Biochemist: The target is a bacterial regulator of ribonuclease activity B domain-containing protein: MSEIPGKNISINQLEEMFSNIRENTDWNISGNMLWGYFFTHNEPTKLEEAKEALISKGYTFVDIYLSDKEEPNEPDMFWLHVERIETHSPKTLDARNDELYIFAHEFGLDSYDGMDIGPVAK

The starting nanobody, numbered sequentially along its chain, is: QVQLVESGGGLVQPGGSLRLSCAASGFHLSAYYMNWVRQPPGKGLEWVSGISAGGGSTTYADSVEGRFTIIRDNDKKMVYLQMTSLKTEDTAVYYCARYSVSNNDIPLFHEGQGTQVTVSS

Predicted complex (target, then binder):
């Protein structure tokens, strides 16, 4: 079995997420949703380059930002947030996560760090 | 650690108004889609409203559209639900919520105890 570099999010966690959404909302979770995807790195220049690569793959750029620090002298950590309107099951989202873990590794980013979801705007 | 703390609920007459607050900590609030959900007495949770991270786009359940307004203040790390024209059907515990999975977090939709809204004569 191939190892996906940096992978930490399991399909079981994705199944739990979908289950919670089905129990806690009336969303059509199987339909189009606004999916956000997050990457981290220790400086923003490489995230700017990754942003352009993701845009060319059909993602929409949302932001690059500095993470909040609990202690003022902690090292900087920057986040890249992109999003996409798409449909997922836990299985297809796990496959998307594998693509993004590989992308982060090949691009030399510190991590791919997961996703969020919301309804599509009117 | 992600924390969401709701406040501002209370007892109000039909037609009245309330503003709920959600204090967020432990994450960069402006990056996430944020939601209000509610649990009426003896029922499951139902989604009320959401606000997008990047665009300030807002969405509402049909039952509250035109009466409720979701607002975020990223500088103060707050999300609000401004409620007007309240009905007895709006009686519920209200929670703010984030639906996400990350490398360092367990899937999470809310953390707090919620805030009780009771609409009755």
């Amino acid at each position: 079995m191939s190892e996906i570099p940096g992978k930490n999010i399991s399909i079981n966690q994705l199944e739990e997420m979908f289950s919670n959404i089905r129990e806690n909302t009336d969303w059509n979770i199987s339909g189009n949703m606004l999916w956000g995807y997050f990457f981290t790195h220790n400086e923003p220049t490489k995230l700017e380059e990754a942003k352009e690569a993701l845009i060319s793959k059909g993602y929409t750029f949302v932001d690059i930002y500095l993470s909040d620090k609990e202690e003022p002298n902690e090292p900087d950590m920057f986040w890249l947030h992109v999003e996409r309107i798409e449909t997922h099951s836990p299985k297809t989202l796990d496959a998307r996560n594998d693509e993004l873990y590989i992308f982060a590794h090949e691009f030399g980013l510190d991590s791919y760090d997961g996703m969020d979801i919301g309804p599509v705007a009117k | 650690q992600v924390q969401l703390v709701e406040s501002g609920g209370g007892l109000v007459q039909p037609g009245g108004s309330l503003r709920l607050s959600c204090a967020a900590s432990g994450f960069h609030l402006s990056a996430y889609y944020m939601n209000w959900v509610r649990q009426p007495p003896g029922k499951g949770l139902e989604w009320v409203s959401g606000i997008s991270a990047g665009g300030g786009s807002t969405t509402y359940a049909d039952s509250v559209e035109g009466r409720f307004t979701i607002i975020r203040d990223n500088d103060k790390k707050m999300v609000y639900l401004q409620m007007t024209s309240l009905k007895t059907e709006d009686t519920a515990v209200y929670y703010c919520a984030r639906y996400s999975v990350s490398n360092n977090d367990i899937p999470l939709f809310h953390e707090g105890q919620g805030t009780q809204v009771t609409v009755s004569s």

Structural biologist: All the structures, and the effect of each mutation, come from computational prediction rather than measurement.

Biochemist: What is the verdict on A53P?

Structural biologist: Predicted to be neutral. Alanine only grazes the target's His81, while proline rests against it, with no evident benefit. The starting design remains the parent, the best so far, on which each step builds.

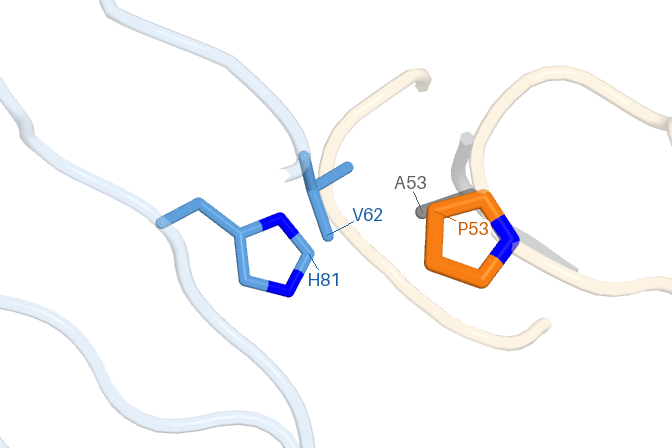
A53P near target Val62 and His81, with the old side chain gray, the new one orange and target residues blue. Only one of the repeated predictions is pictured each time, with dashes for its possible hydrogen bonds; the text counts only contacts that most of the models share.

Biochemist: How would Y99N change engagement with the target?

Structural biologist: It is expected to weaken it. At the base of the binder's CDR3 loop, Tyr99 lies against target Ile21, Thr25 and Trp27. Asparagine keeps the backbone hydrogen bond with target Ile117 and touches that residue, but seems too small to replace the ring's packing.

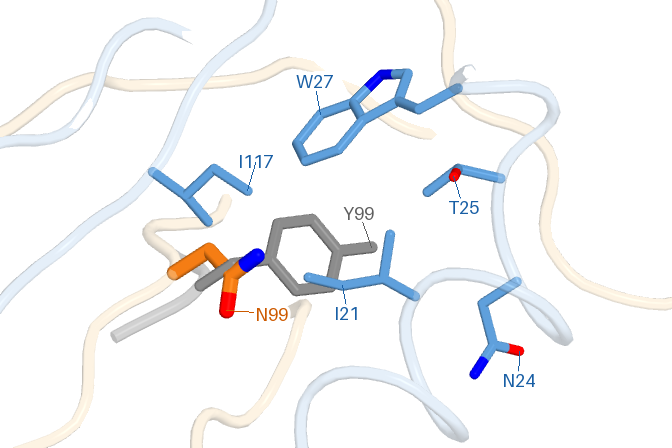
Y99N among target Ile21, Thr25, Trp27 and Ile117.

Biochemist: Tell me what Y99H does to affinity.

Structural biologist: It lowers predicted affinity sharply. Histidine still reaches target Ile21 and Trp27, but loses Thr25 and the backbone bond with Ile117. A smaller, more polar ring is apparently a poor substitute on this largely hydrophobic patch.

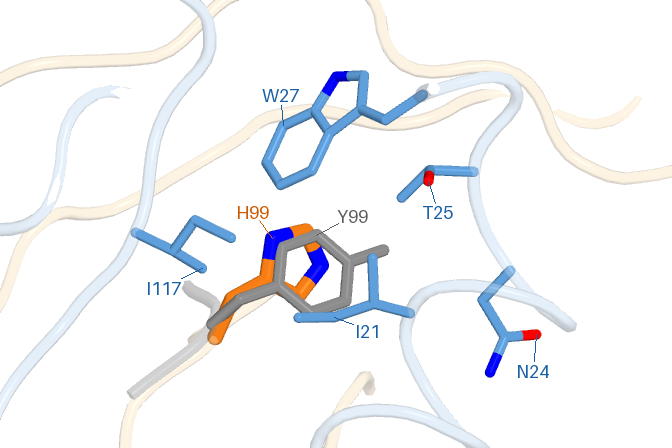
Y99H among target Ile21, Thr25, Trp27 and Ile117.

Biochemist: Would the nanobody bind better or worse after S100R?

Structural biologist: Worse, in the model. Serine touches target Asp116. Arginine also reaches target Phe38, Trp79 and Met115 and forms a salt bridge with Asp113, while binder Asn35 loses target Trp27. Confining a long, charged side chain may cost more than those contacts repay.

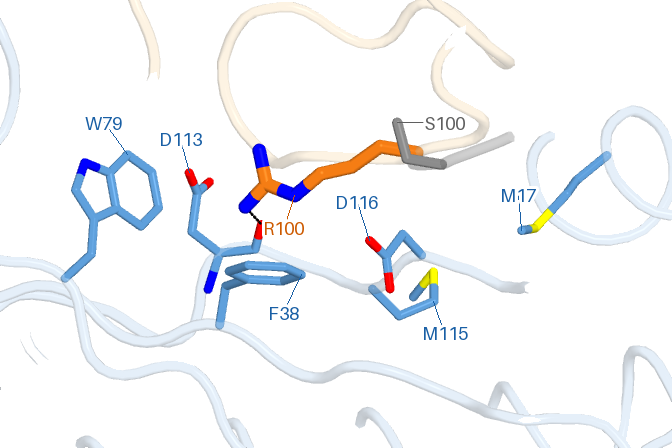
S100R with target Phe38, Trp79, Asp113, Met115 and Asp116.

Biochemist: Does the Y99G variant bind more tightly or more loosely than the parent?

Structural biologist: More loosely, by prediction. Glycine gives up all the ring's packing and merely brushes target Asp116 and Ile117, probably leaving the hydrophobic patch uncovered.

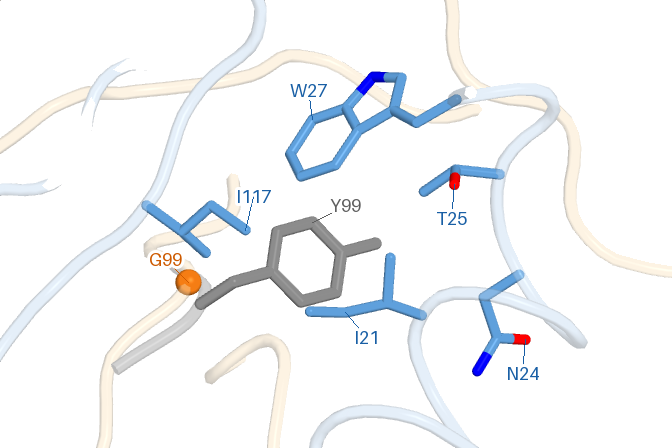
Y99G with target Ile21, Thr25, Trp27 and Ile117.

Biochemist: And the verdict on Y33K with S57I?

Structural biologist: Detrimental, as computed. In CDR1, lysine trades the tyrosine's packing against target Leu34, Gly118 and Pro119 for a salt bridge with Asp116. Binder position 57 stays marginal, skimming target Val62 instead of Ala121. The lost ring may matter, but this step cannot separate the mutations.

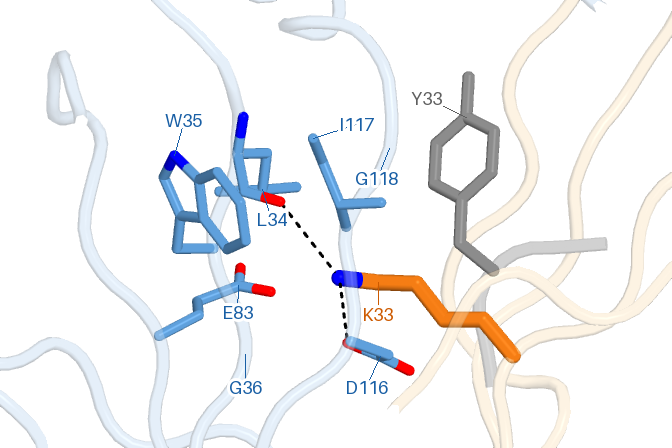
Y33K near target Leu34, Asp116 and Gly118.

Biochemist: How would Y33N alone affect engagement?

Structural biologist: It weakens the modelled engagement. Asparagine hydrogen-bonds to target Asp116 but also abandons Leu34, Gly118 and Pro119. That suggests a polar contact cannot make up for the broad aromatic surface.

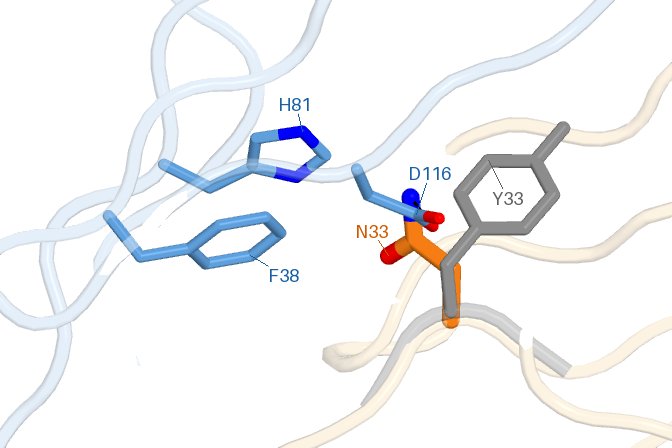
Y33N near target Phe38, His81 and Asp116, with the old binder laid onto the new pose.

Biochemist: What does Y99R do to affinity?

Structural biologist: It lowers expected affinity greatly. No reliable binding arrangement emerges, so I cannot describe new contacts. Plausibly, a charge is poorly tolerated where tyrosine meets target Ile21 and Trp27.

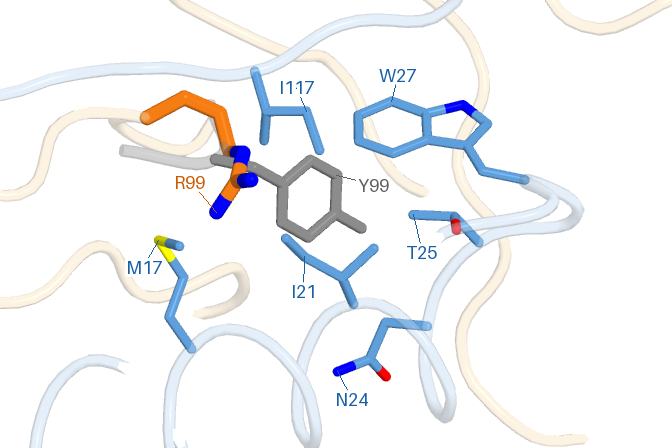
Y99R with target Met17, Ile21, Thr25 and Trp27.

Biochemist: Is binding better or worse with Y99Q and F109Y together?

Structural biologist: Worse, the prediction says. Glutamine makes only glancing contact with target Trp27, Asp116 and Ile117, and binder Tyr109 loses the phenylalanine's hold on target Asn20 and Asn24. Either loss could contribute. The starting design is still the parent.

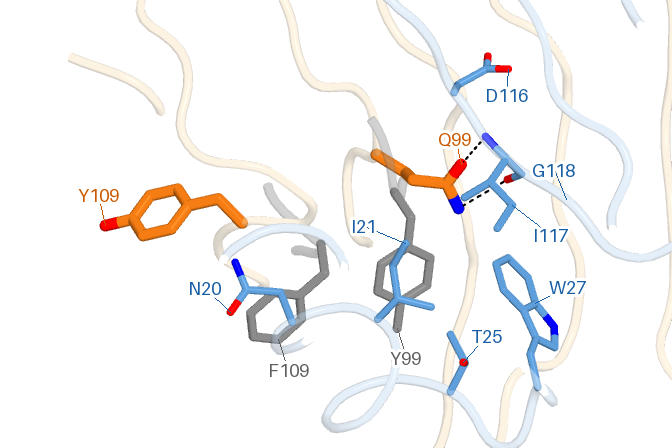
Y99Q and F109Y with target Asn20, Ile21, Trp27 and Ile117.

Biochemist: Could you tell me whether S100L binds more tightly or more loosely?

Structural biologist: More tightly, as modelled, so it becomes the parent. Leucine touches target Asp116 just as serine does, and binder Asn35 and Asn103 actually lose some contacts. The contacts do not explain the gain.

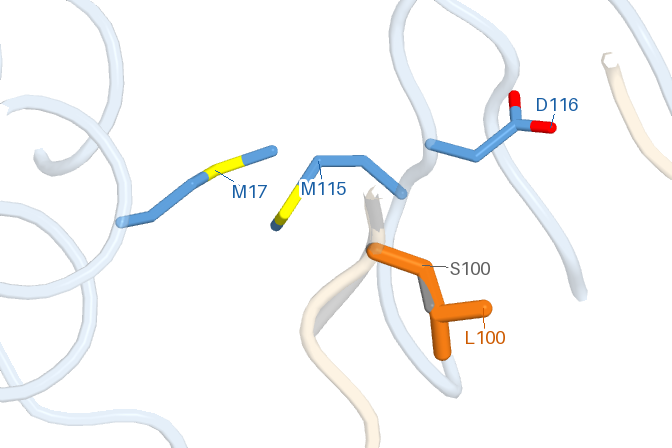
S100L beside target Met17, Met115 and Asp116.

Biochemist: Your verdict on T59G?

Structural biologist: Predicted to be detrimental. The binder's threonine sits against target Pro119, whereas glycine makes no lasting contact. Losing that small packing surface, or loosening the binder's strand, could account for it.

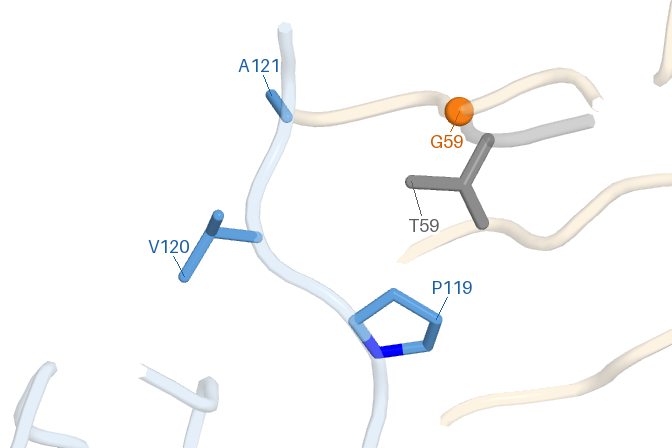
T59G beside target Pro119, Val120 and Ala121.

Biochemist: How would G55D change engagement?

Structural biologist: It strengthens predicted engagement and joins S100L in the parent. Neither residue at this CDR2 position touches the target consistently. Elsewhere, the backbones of binder Gln1 and Asn103 gain hydrogen bonds to target Glu70 and Asp113 respectively, so the effect may be indirect.

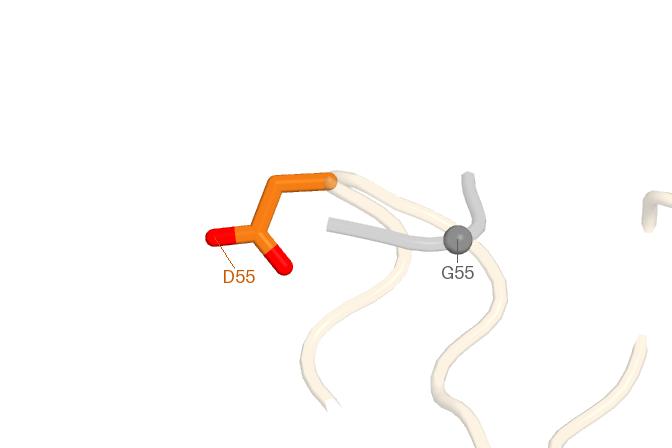
G55D, with the old binder laid onto the new pose and no target residue close enough to draw.

Biochemist: Tell me what A31S does to affinity.

Structural biologist: It leaves computed affinity about the same, and the parent stands. Both residues lean on target Tyr65 and hydrogen-bond through their backbone to target His81, so the hydroxyl appears to add little.

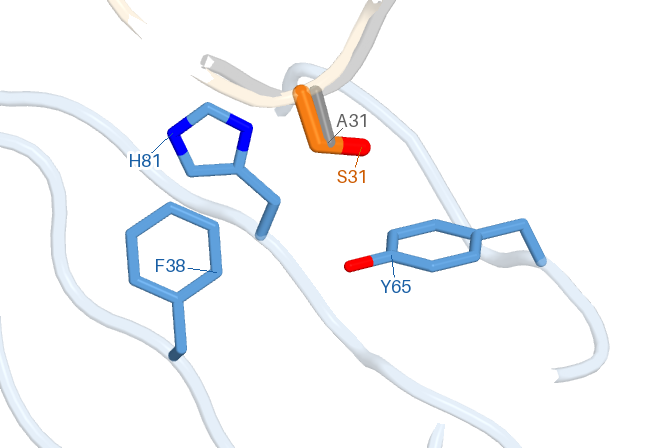
A31S with target Phe38, Tyr65 and His81.

Biochemist: Would binding be better or worse after Y32V?

Structural biologist: It is expected to be worse. Binder Tyr32 packs against target Phe38, while valine only grazes target Asp116. The short, branched side chain probably cannot reach the aromatic partner.

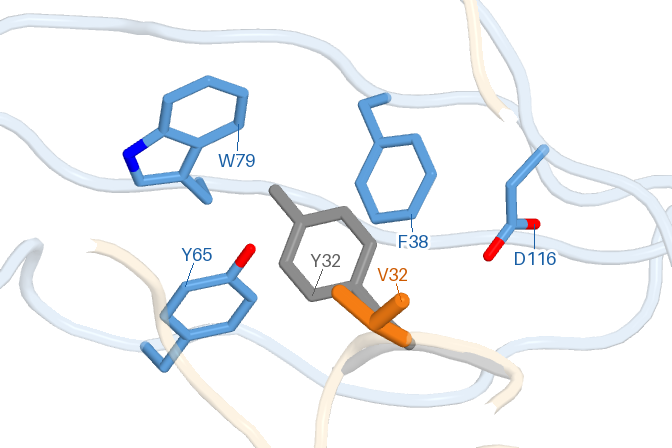
Y32V with target Phe38, Tyr65, Trp79 and Asp116.

Biochemist: Does V101L bind more tightly or more loosely than the parent?

Structural biologist: Neither; it is predicted to bind about as well, so valine stays. Leucine keeps target Ile9 and the backbone bond with Met115, while exchanging packing against Met17 and Met115 for Gln13. The trade looks roughly even.

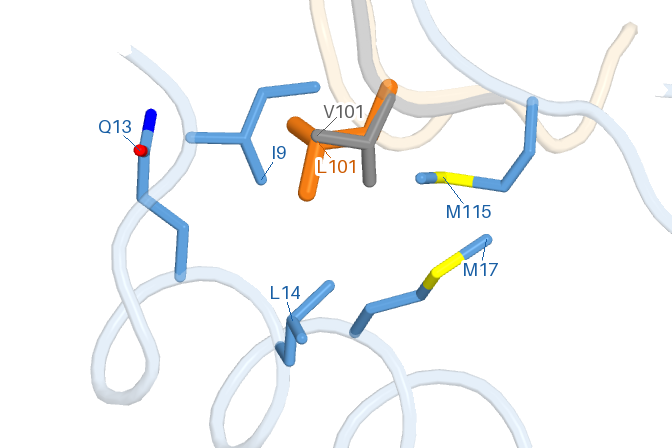
V101L among target Ile9, Gln13, Met17 and Met115.

Biochemist: What is the verdict on A31H with P107V?

Structural biologist: Beneficial in the prediction, and both carry forward. Histidine keeps alanine's contacts with target Tyr65 and His81, and binder position 107 has no stable contact before or after. Binder His28 shifts from target Tyr65 to a hydrogen bond with Asp68, and binder Asn35 regains target Trp27. Meanwhile, binder Lys77 loses its salt bridge to Asp68, and binder Tyr99 its backbone bond with target Ile117. Neither mutation can take the credit alone.

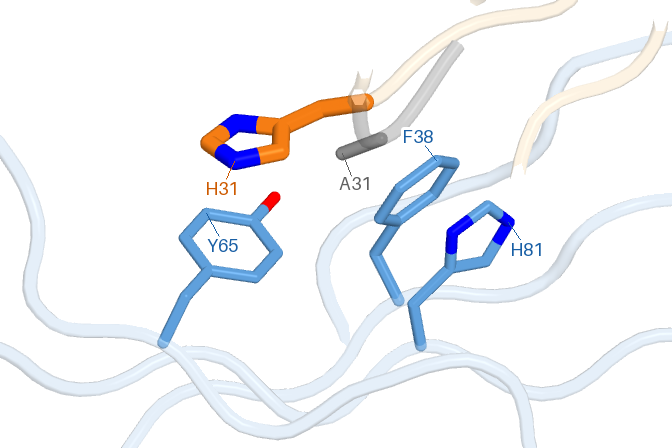
A31H with target Phe38, Tyr65 and His81.

Biochemist: How would L100R change engagement?

Structural biologist: Modelled engagement is about unchanged, so leucine stays. In this parent it only brushes target Met115 and Asp116. Arginine reaches target Phe38, bonds to the backbones of Asp113 and Met115, and forms a salt bridge with Asp113. Again its extra contacts bring no advantage, perhaps because stripping water from charged groups is costly.

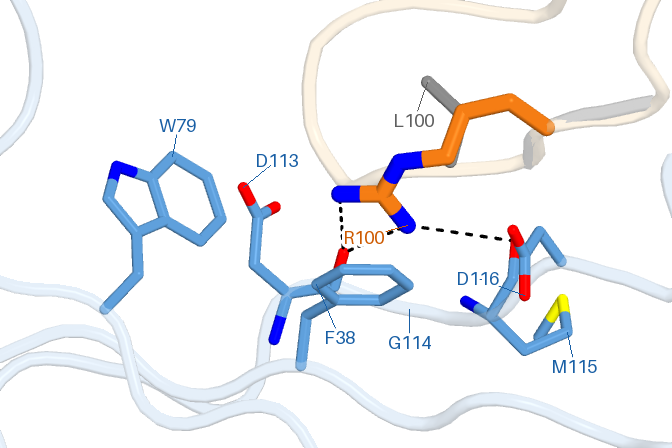
L100R with target Phe38, Asp113, Met115 and Asp116.

Biochemist: Which design ranks best overall?

Structural biologist: The one with A31H, G55D, S100L and P107V, predicted to bind far better than the start, with a confidently modelled interface: QVQLVESGGGLVQPGGSLRLSCAASGFHLSHYYMNWVRQPPGKGLEWVSGISAGDGSTTYADSVEGRFTIIRDNDKKMVYLQMTSLKTEDTAVYYCARYLVSNNDIVLFHEGQGTQVTVSS

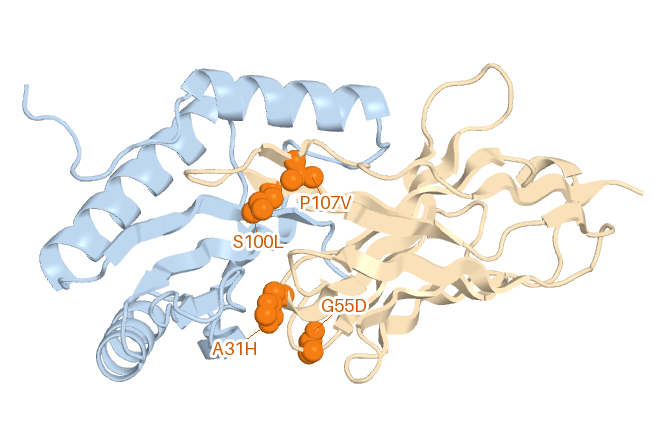
The final complex, target pale blue and binder pale orange, with side chains that differ from the start as orange spheres.

Biochemist: So what does this target want from a binder?

Structural biologist: The predictions favor aromatic packing: binder Tyr99 against target Ile21 and Trp27, binder Tyr33 against target Leu34 and Pro119, and binder Tyr32 against target Phe38. Binder Thr59 is preferred to glycine beside target Pro119. Position 101 accepts valine or leucine, its backbone paired with the target strand at Met115. Binder Trp47 against target Trp27, and binder Asn103 hydrogen-bonded to target Asp113, also belong to the interface, though neither is varied here.

They also favor leucine over serine at binder position 100, aspartate at 55, and His31 together with Val107, for reasons the contacts leave unclear. They argue against replacing the interface tyrosines with smaller or charged residues, and against assuming that an added salt bridge improves a design.